Engineering a nanobody against a bacterial amidase

The starting design was a 120-residue nanobody (VHH), modelled against a largely loop-built surface of an N-acetylmuramoyl-L-alanine amidase from Negativicutes. All structures and binding effects described here were computed, and none was measured in an experiment.

Target sequence: MNRRDFIRLSAAVSLGFNLLPLFPLAKAAASPRIEGWEPPIYRRFLQFTEYEKRPGTDRIVIHNTGFPTDKDSTAAEIHEFHQKNNGWAGIGYHYLIRKNGMIEQGRRPGMIGAHAYHYNKTSIGICLAGNFNLGQPTKEQLDSLKLLTAWLCEKYHLDPMKKGVIVGHRDLNDTDCPGDNLYSRLPKIRRYCRDFEH

Starting nanobody: QLQLQESGPGLVKPSETLSLTCTVSGGSIGDENVYWSWIRQPPGKGLEWIGHIVYGDYTNYNPSLKNRVTISVDTSKNQFSLKLSSVTAADTAVYYCARFRFTSVRPVSRGQGTLVTVSS

Computed backbone of the complex, before any changes:
């Protein structure tokens, strides 16, 4: 609608018609979205010993690294750890969020992860570096988590408020992961994703 | 105060390479808390993300642009640039450079934009 049409419609309403104004009183659309935008995801080559494609996505599972100290970790370090210590194909998570909020890709998102026993085939694993029984997630980590999770919910057409869609690892398996200080933040993460504009 | 200004040719022939430069003033392109993006708005359409570059030369590009995009930085000039190869009329748009925080879907600052027309 151009400026002239807007003015004419407003004038017609103000001349005493008992009609609700349709165009001039409707709020303008929300701030413009940028079509095709992705979070800044750092994608480094990590060599996996095997790959299996996921048949679909119905869940996002939130993890911490959970080492004995509340330290940062890189996707490459976790990749080596999971290969050498666990005998896995490589890093089991699809995404890692560093202490400074940097999002690193782990396992390719279309491939089956190794992060939640019995739930890997149809889930995305997001891990935050740290031990969140010992420390707090950083503001940067929480900001990146909410944006990444919202973007994934859009990408996979997930309802962030549906039970079982955005969960902590402890909701699925017998574990303290993702730590109390991160787990307690998940309701706010879900609400952010609900209010995220398409 | 930080400002972003696009510069480059306003007319590009089909099949050639669109080339734009963004000059950053009042701040450093090396700021580790932000990343630098190109976005565009074709006539009558919404904003479309082209790609971004972060400190340390990591780039991500919109897959819909099919490897036609190169974004680079010249720290000595406090500039970053866009090259879009093999252009067609569909690449006619207002092109913006923009500064983003890592945690936002919206720019914290954006240039005024420059119209690039792809035409014979």
């Amino acid at each position: 609608m151009n400026r002239r049409d807007f003015i004419r419609l407003s004038a017609a309403v103000s001349l005493g018609f008992n009609l609700l104004p349709l165009f001039p009183l409707a709020k303008a659309a929300a701030s413009p979205r940028i079509e095709g935008w992705e979070p800044p995801i750092y994608r480094r080559f990590l060599q996996f010993t095997e790959y299996e494609k996921r048949p679909g996505t119905d869940r996002i599972v939130i993890h911490n690294t959970g080492f004995p100290t509340d330290k940062d970790s890189t996707a490459a370090e976790i990749h080596e750890f999971h290969q050498k210590n666990n005998g896995w194909a490589g890093i089991g998570y699809h995404y890692l969020i560093r202490k400074n909020g940097m999002i690193e890709q782990g396992r390719r998102p279309g491939m089956i992860g190794a992060h939640a026993y019995h739930y890997n085939k149809t889930s995305i694993g997001i891990c935050l570096a740290g031990n969140f029984n010992l420390g707090q997630p950083t503001k940067e980590q929480l900001d990146s988590l909410k944006l990444l999770t919202a973007w994934l919910c859009e990408k996979y057409h997930l309802d962030p408020m549906k039970k079982g869609v955005i969960v902590g690892h402890r909701d699925l398996n017998d574990t303290d992961c993702p730590g109390d200080n991160l787990y307690s933040r998940l309701p706010k993460i879900r609400r952010y994703c609900r209010d995220f504009e398409h | 105060q930080l400002q972003l200004q696009e510069s480059g040719p306003g007319l590009v022939k089909p099949s050639e390479t669109l080339s734009l430069t963004c000059t950053v003033s009042g701040g450093s392109i090396g700021d580790e808390n932000v990343y630098w993006s190109w976005i565009r708005q074709p006539p009558g359409k919404g904003l479309e993300w082209i790609g971004h570059i972060v400190y340390g030369d990591y780039t991500n590009y919109n897959p819909s642009l099919k490897n036609r995009v190169t974004i680079s930085v010249d720290t000595s000039k406090n500039q970053f640039s866009l090259k879009l190869s093999s252009v067609t009329a569909a690449d006619t748009a207002v092109y913006y450079c923009a500064r983003f925080r890592f945690t936002s879907v919206r720019p914290v600052s954006r240039g005024q934009g420059t119209l690039v027309t792809v035409s014979s």

Numbering is sequential along each chain and follows no antibody scheme. The nanobody's framework residues L47 and W49 made backbone-to-backbone hydrogen bonds with target E35, while I39, L47 and CDR3 residue F100 rested against target I34. In CDR1, Y35 hydrogen-bonded to target W37. CDR2 met target P40 through R43, with N60 hydrogen-bonding to target R43 and the backbone of I41. CDR3 also reached target D143, F196 and E197.

The first design carried F102W and V105R in CDR3, where F102 had touched target P40 and V105 had touched target W37 and F196. The modelled interaction got stronger, making this the incumbent, the best design so far and the base for further mutations. W102 only grazed P40, whereas R105 kept valine's partners and added target L147 and E197. Arginine's reach may have outweighed its closeness to the positively charged target R33, though this design did not separate the mutations.

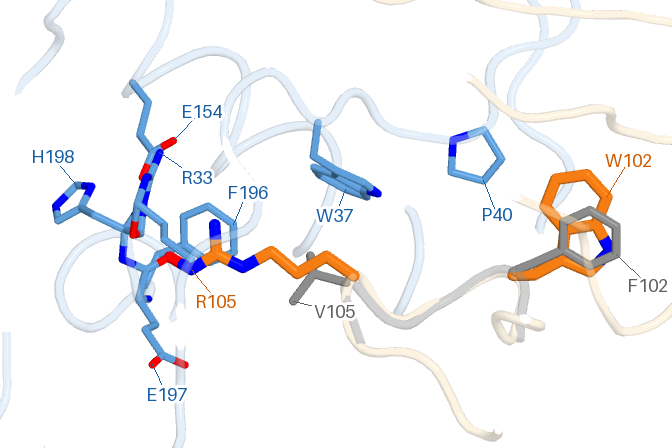
V105R and F102W near target R33, W37, P40 and F196, with old side chains gray, new ones orange and target residues blue. In every panel, a dashed line is a polar contact in that particular model; the text goes by what most predictions agree on, which may be fewer bonds.

Next came Y58M and W102L. Y58, in CDR2, lay against target Y42 and R43 and hydrogen-bonded to the R43 backbone, while W102 skimmed target P40. The pair was expected to help and was carried forward. M58 kept the packing without the hydrogen bond, and L102 brushed target P40 and L147. Neither site seemed to need an aromatic ring, but the contacts did not explain the gain.

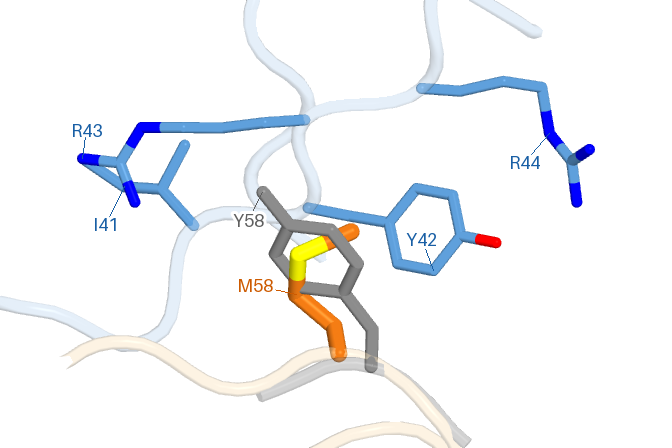
Y58M beside target Y42, R43 and R44.

The third design combined Y35I with Y55F. Y35 hydrogen-bonded to target W37 and touched P40, and Y55, in CDR2, rested on target Y42 and M102. The modelled interaction became far weaker, and the incumbent stayed. Both replacements preserved the packing, but isoleucine could not make the hydrogen bond. That loss was a possible cause, although removing the Y55 hydroxyl may also have mattered.

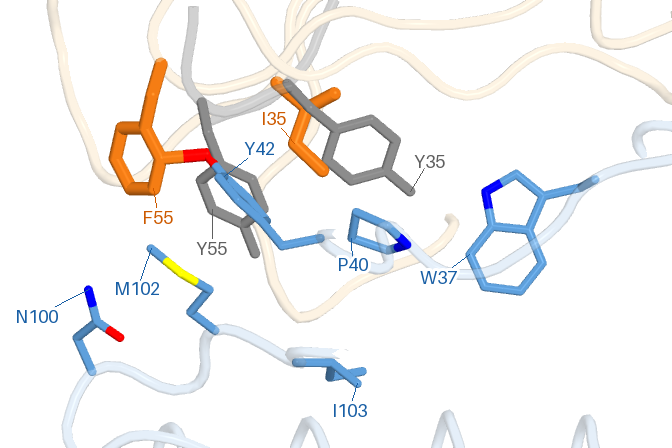
Y35I and Y55F with target W37, P40, Y42 and M102.

L102F and R106K altered the leucine that brushed target P40 and L147 and a CDR3 arginine touching target S31. Together they were expected to hurt, and neither was kept. F102 settled on P40, while K106 found no lasting partner. Lysine retains the charge but lacks arginine's broad guanidinium group, which perhaps cost the contact.

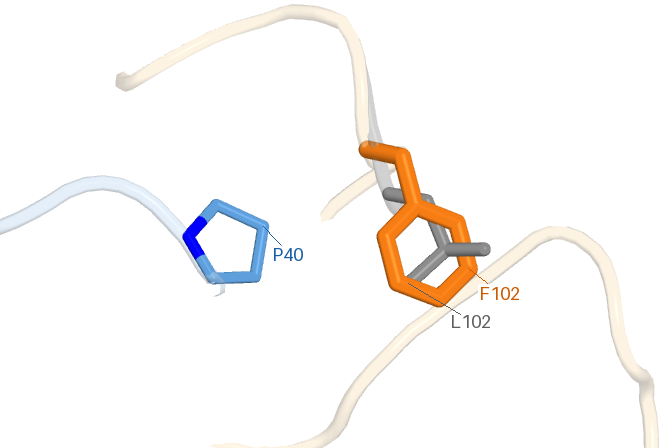
L102F beside target P40.

R105L alone replaced the arginine lying on target W37 and F196, near R33. Predicted binding weakened, so arginine remained. Leucine touched W37, L147 and F196, but the nanobody shifted and its F100 left target I34. Relieving the nearby like charge apparently did not make up for the rearrangement.

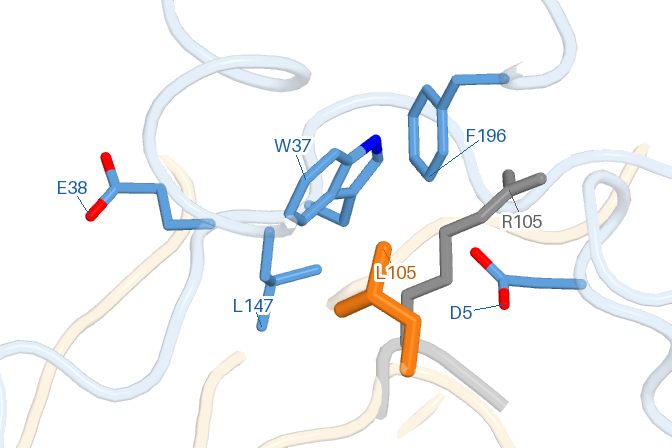
R105L near target W37, L147 and F196, with the old binder laid onto the new pose.

Another design paired Y35L with R105H, changing the tyrosine at target W37 and P40 and the arginine at W37 and F196. The modelled interaction was essentially unchanged, and the incumbent was retained. L35 kept P40 without the hydrogen bond, H105 kept both aromatic partners, and nanobody P107 gained target I34. The Y35 hydrogen bond therefore seemed dispensable here, although a gain could have masked its loss.

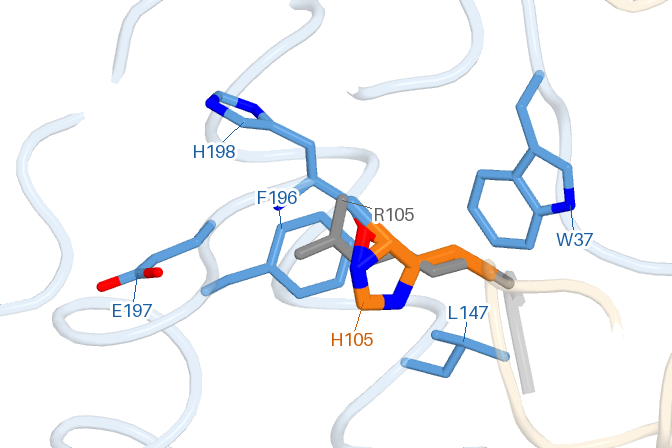
R105H near target W37 and F196, with the old binder superimposed on the new pose.

M58E and R106G replaced the methionine on target Y42 and R43 and the arginine on target S31. This combination was expected to hurt greatly and was discarded. The nanobody could no longer be placed reliably, leaving no contacts to interpret. Added negative charge or a floppier CDR3 might have been responsible.

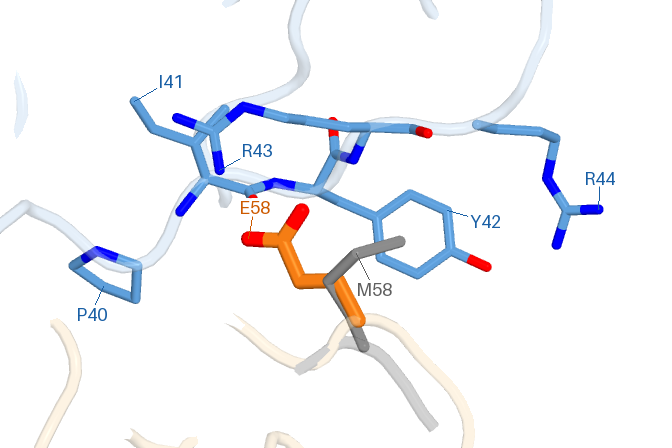
M58E near target Y42, R43 and R44, with the variant laid onto the earlier design's pose.

Y55L and R105V followed, at residues touching target Y42 and M102, and target W37 and F196, respectively. The result was a weaker modelled interaction, and both were dropped. L55 kept its partners, while V105 touched W37 and L147. Nanobody D57 gained packing and a hydrogen bond with Y42, and nanobody L102 reached M102. Extra contacts evidently did not ensure improvement.

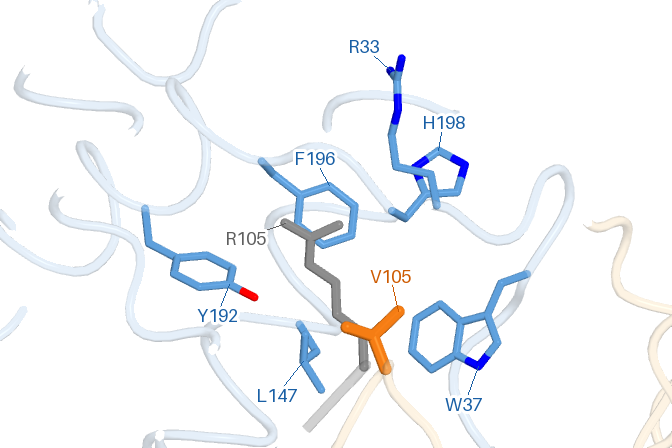
R105V, from the paired design, among target R33, W37, L147 and F196.

R105V was then made alone, removing the same arginine from target W37 and F196. It was expected to hurt, and the incumbent stood. Valine still touched both rings, so the contacts offered little explanation. The comparison did isolate a preference for arginine, perhaps for its length or polar tip.

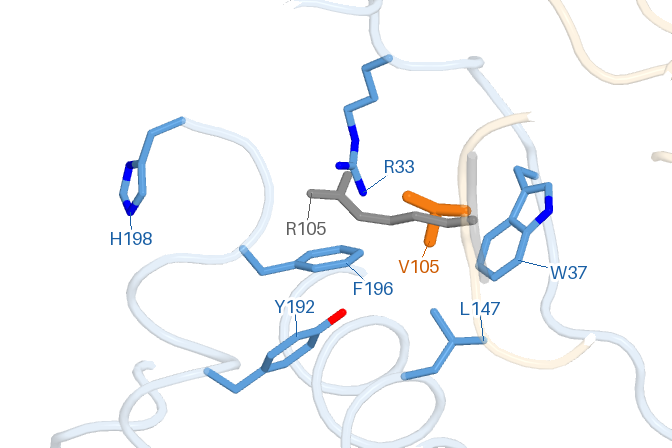
The single mutation R105V with target R33, W37, L147 and F196.

V54Q changed a CDR2 valine seated on target P40. The modelled interaction got much weaker, so valine was kept. Glutamine scarcely reached P40, nanobody Y55 lost target Y42, and nanobody M58 lost target R43. A compact nonpolar side chain probably suited the proline ring and helped position the neighboring loop.

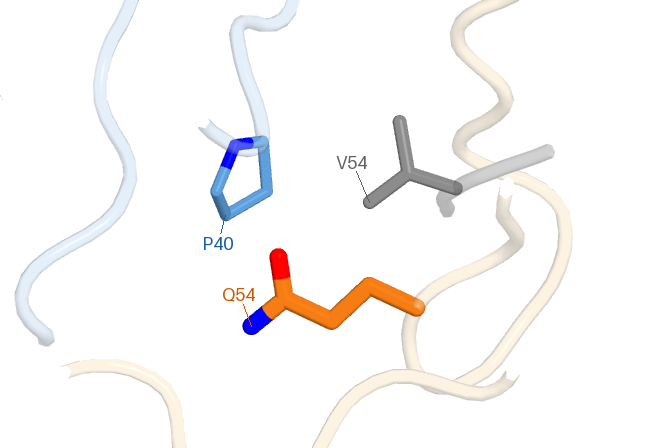
V54Q beside target P40.

Y55P replaced the adjacent tyrosine, which lay on target Y42 and M102. Proline was expected to help, and this design became the incumbent. P55 retained only M102, but nanobody V54 now touched Y42 and nanobody L102 touched M102. The smaller, more rigid residue may have shaped CDR2 for a closer fit.

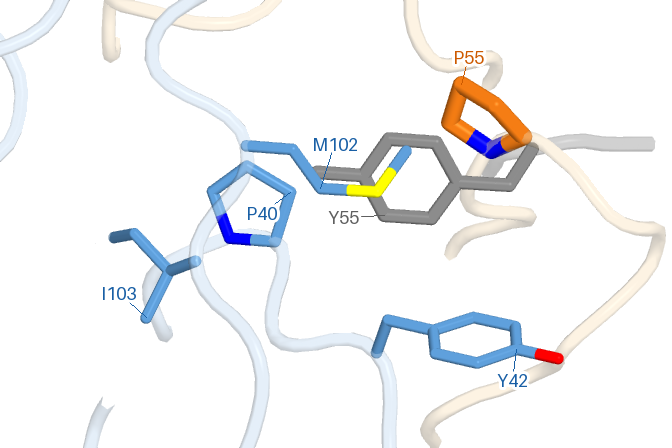
Y55P with target P40, Y42 and M102.

H52I and N60D changed two CDR2 residues, the histidine on target P40 and the asparagine hydrogen-bonded to target I41 and R43. Predicted binding fell sharply, and the pair was rejected. No dependable binding geometry emerged. Aspartate might seem suited to R43, but it lacks the amide donor that probably served the I41 backbone. Losing the histidine could equally have contributed.

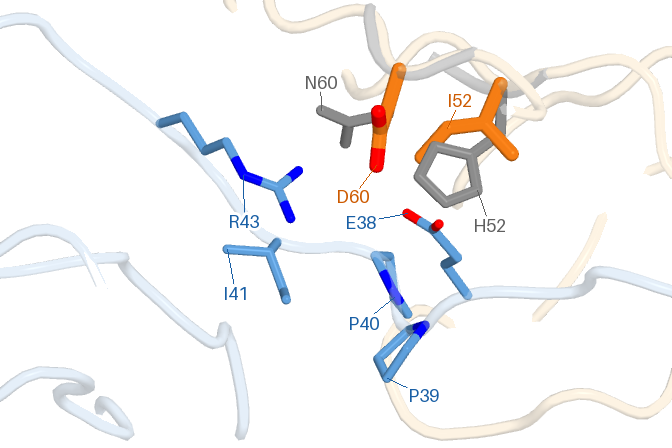
H52I and N60D near target P40, I41 and R43, with the variant overlaid on the earlier design's pose.

M58R and R106V replaced the methionine on target Y42 and R43 and an arginine that by now only grazed target A29 and S31. The modelled interaction grew stronger, and both mutations entered the incumbent. The nanobody shifted, with R58 against target Y42 and R44 and V106 lightly touching target L25. Arginine can lie flat against aromatic rings and other arginines, which may have helped, but neither mutation could be credited alone.

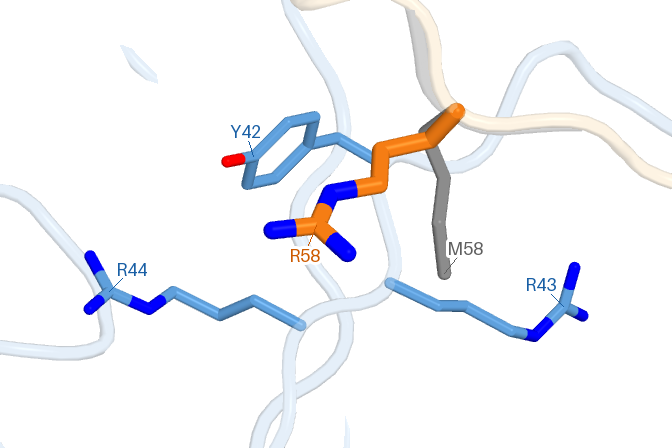
M58R near target Y42, R43 and R44, with the old binder laid onto the new pose.

R105D reversed the charge of the residue now resting on target W37, L147 and F196. It was expected to hurt severely and was not adopted. The complex could not be modelled with confidence. Short, charged aspartate was presumably a poor match for that hydrophobic patch and the nearby target E197.

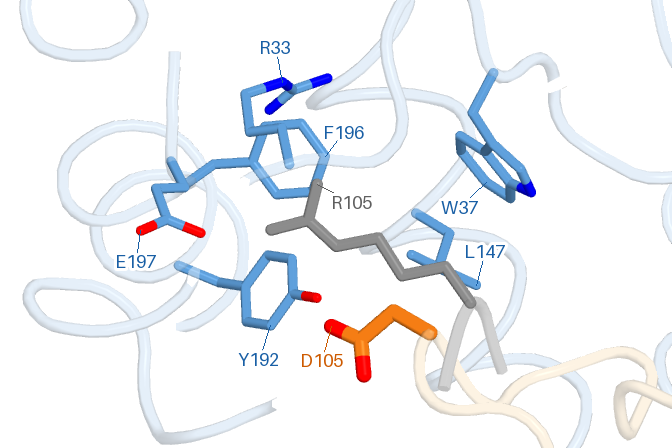
R105D near target W37, L147, F196 and E197, with the variant placed on the earlier design's pose.

R58Y and L102F restored two starting residues, replacing the arginine on target Y42 and R44 and the leucine on target M102. The modelled interaction became far weaker, and the incumbent held. Y58 touched only target R43, F102 spread over target N100, G101 and M102, and nanobody R105 lost target L147. The rings may have been too bulky for the shifted arrangement.

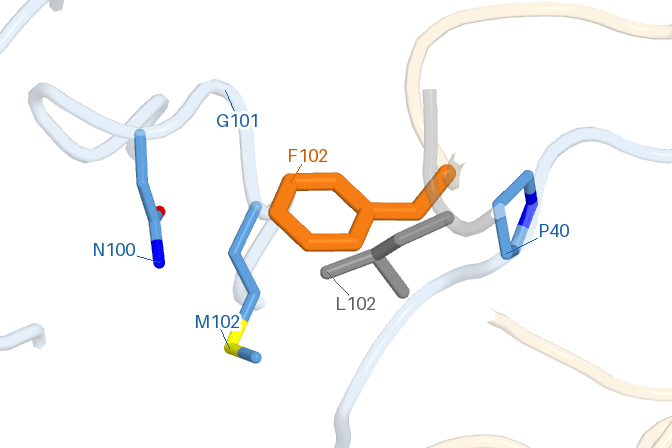
Nanobody L102F with target P40, N100, G101 and M102.

The best design overall carried Y55P, Y58R, F102L, V105R and R106V. Its interface was confidently modelled, and its predicted interaction was far stronger than that of the start.

Final nanobody: QLQLQESGPGLVKPSETLSLTCTVSGGSIGDENVYWSWIRQPPGKGLEWIGHIVPGDRTNYNPSLKNRVTISVDTSKNQFSLKLSSVTAADTAVYYCARFRLTSRVPVSRGQGTLVTVSS

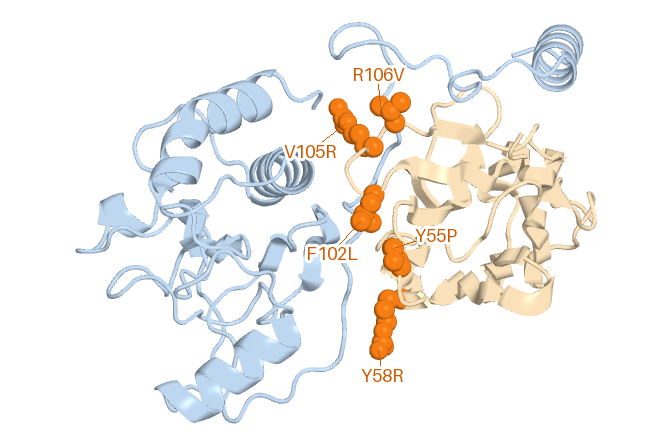
The final complex, with the target pale blue, the nanobody pale orange and side chains that differ from the start as orange spheres.

The predictions favored a binder that followed the target loop from I34 to R44. Nanobody L47 and W49 supplied backbone hydrogen bonds, Y35 and N60 added further polar contacts, and I39, L47, Y96, P107 and R110 gathered around target F23, although these framework contacts and P107 were never varied. Single mutations favored compact, nonpolar valine at nanobody position 54, proline at 55, and arginine at 105 against target W37, L147 and F196. Paired mutations gave less direct support for arginine at 58, leucine at 102 and valine at 106, and for retaining H52 and N60. The predictions argued against glutamine at 54, aliphatic or acidic replacements at 105, glutamate at 58 combined with glycine at 106, and returning aromatic rings to 58 and 102 together.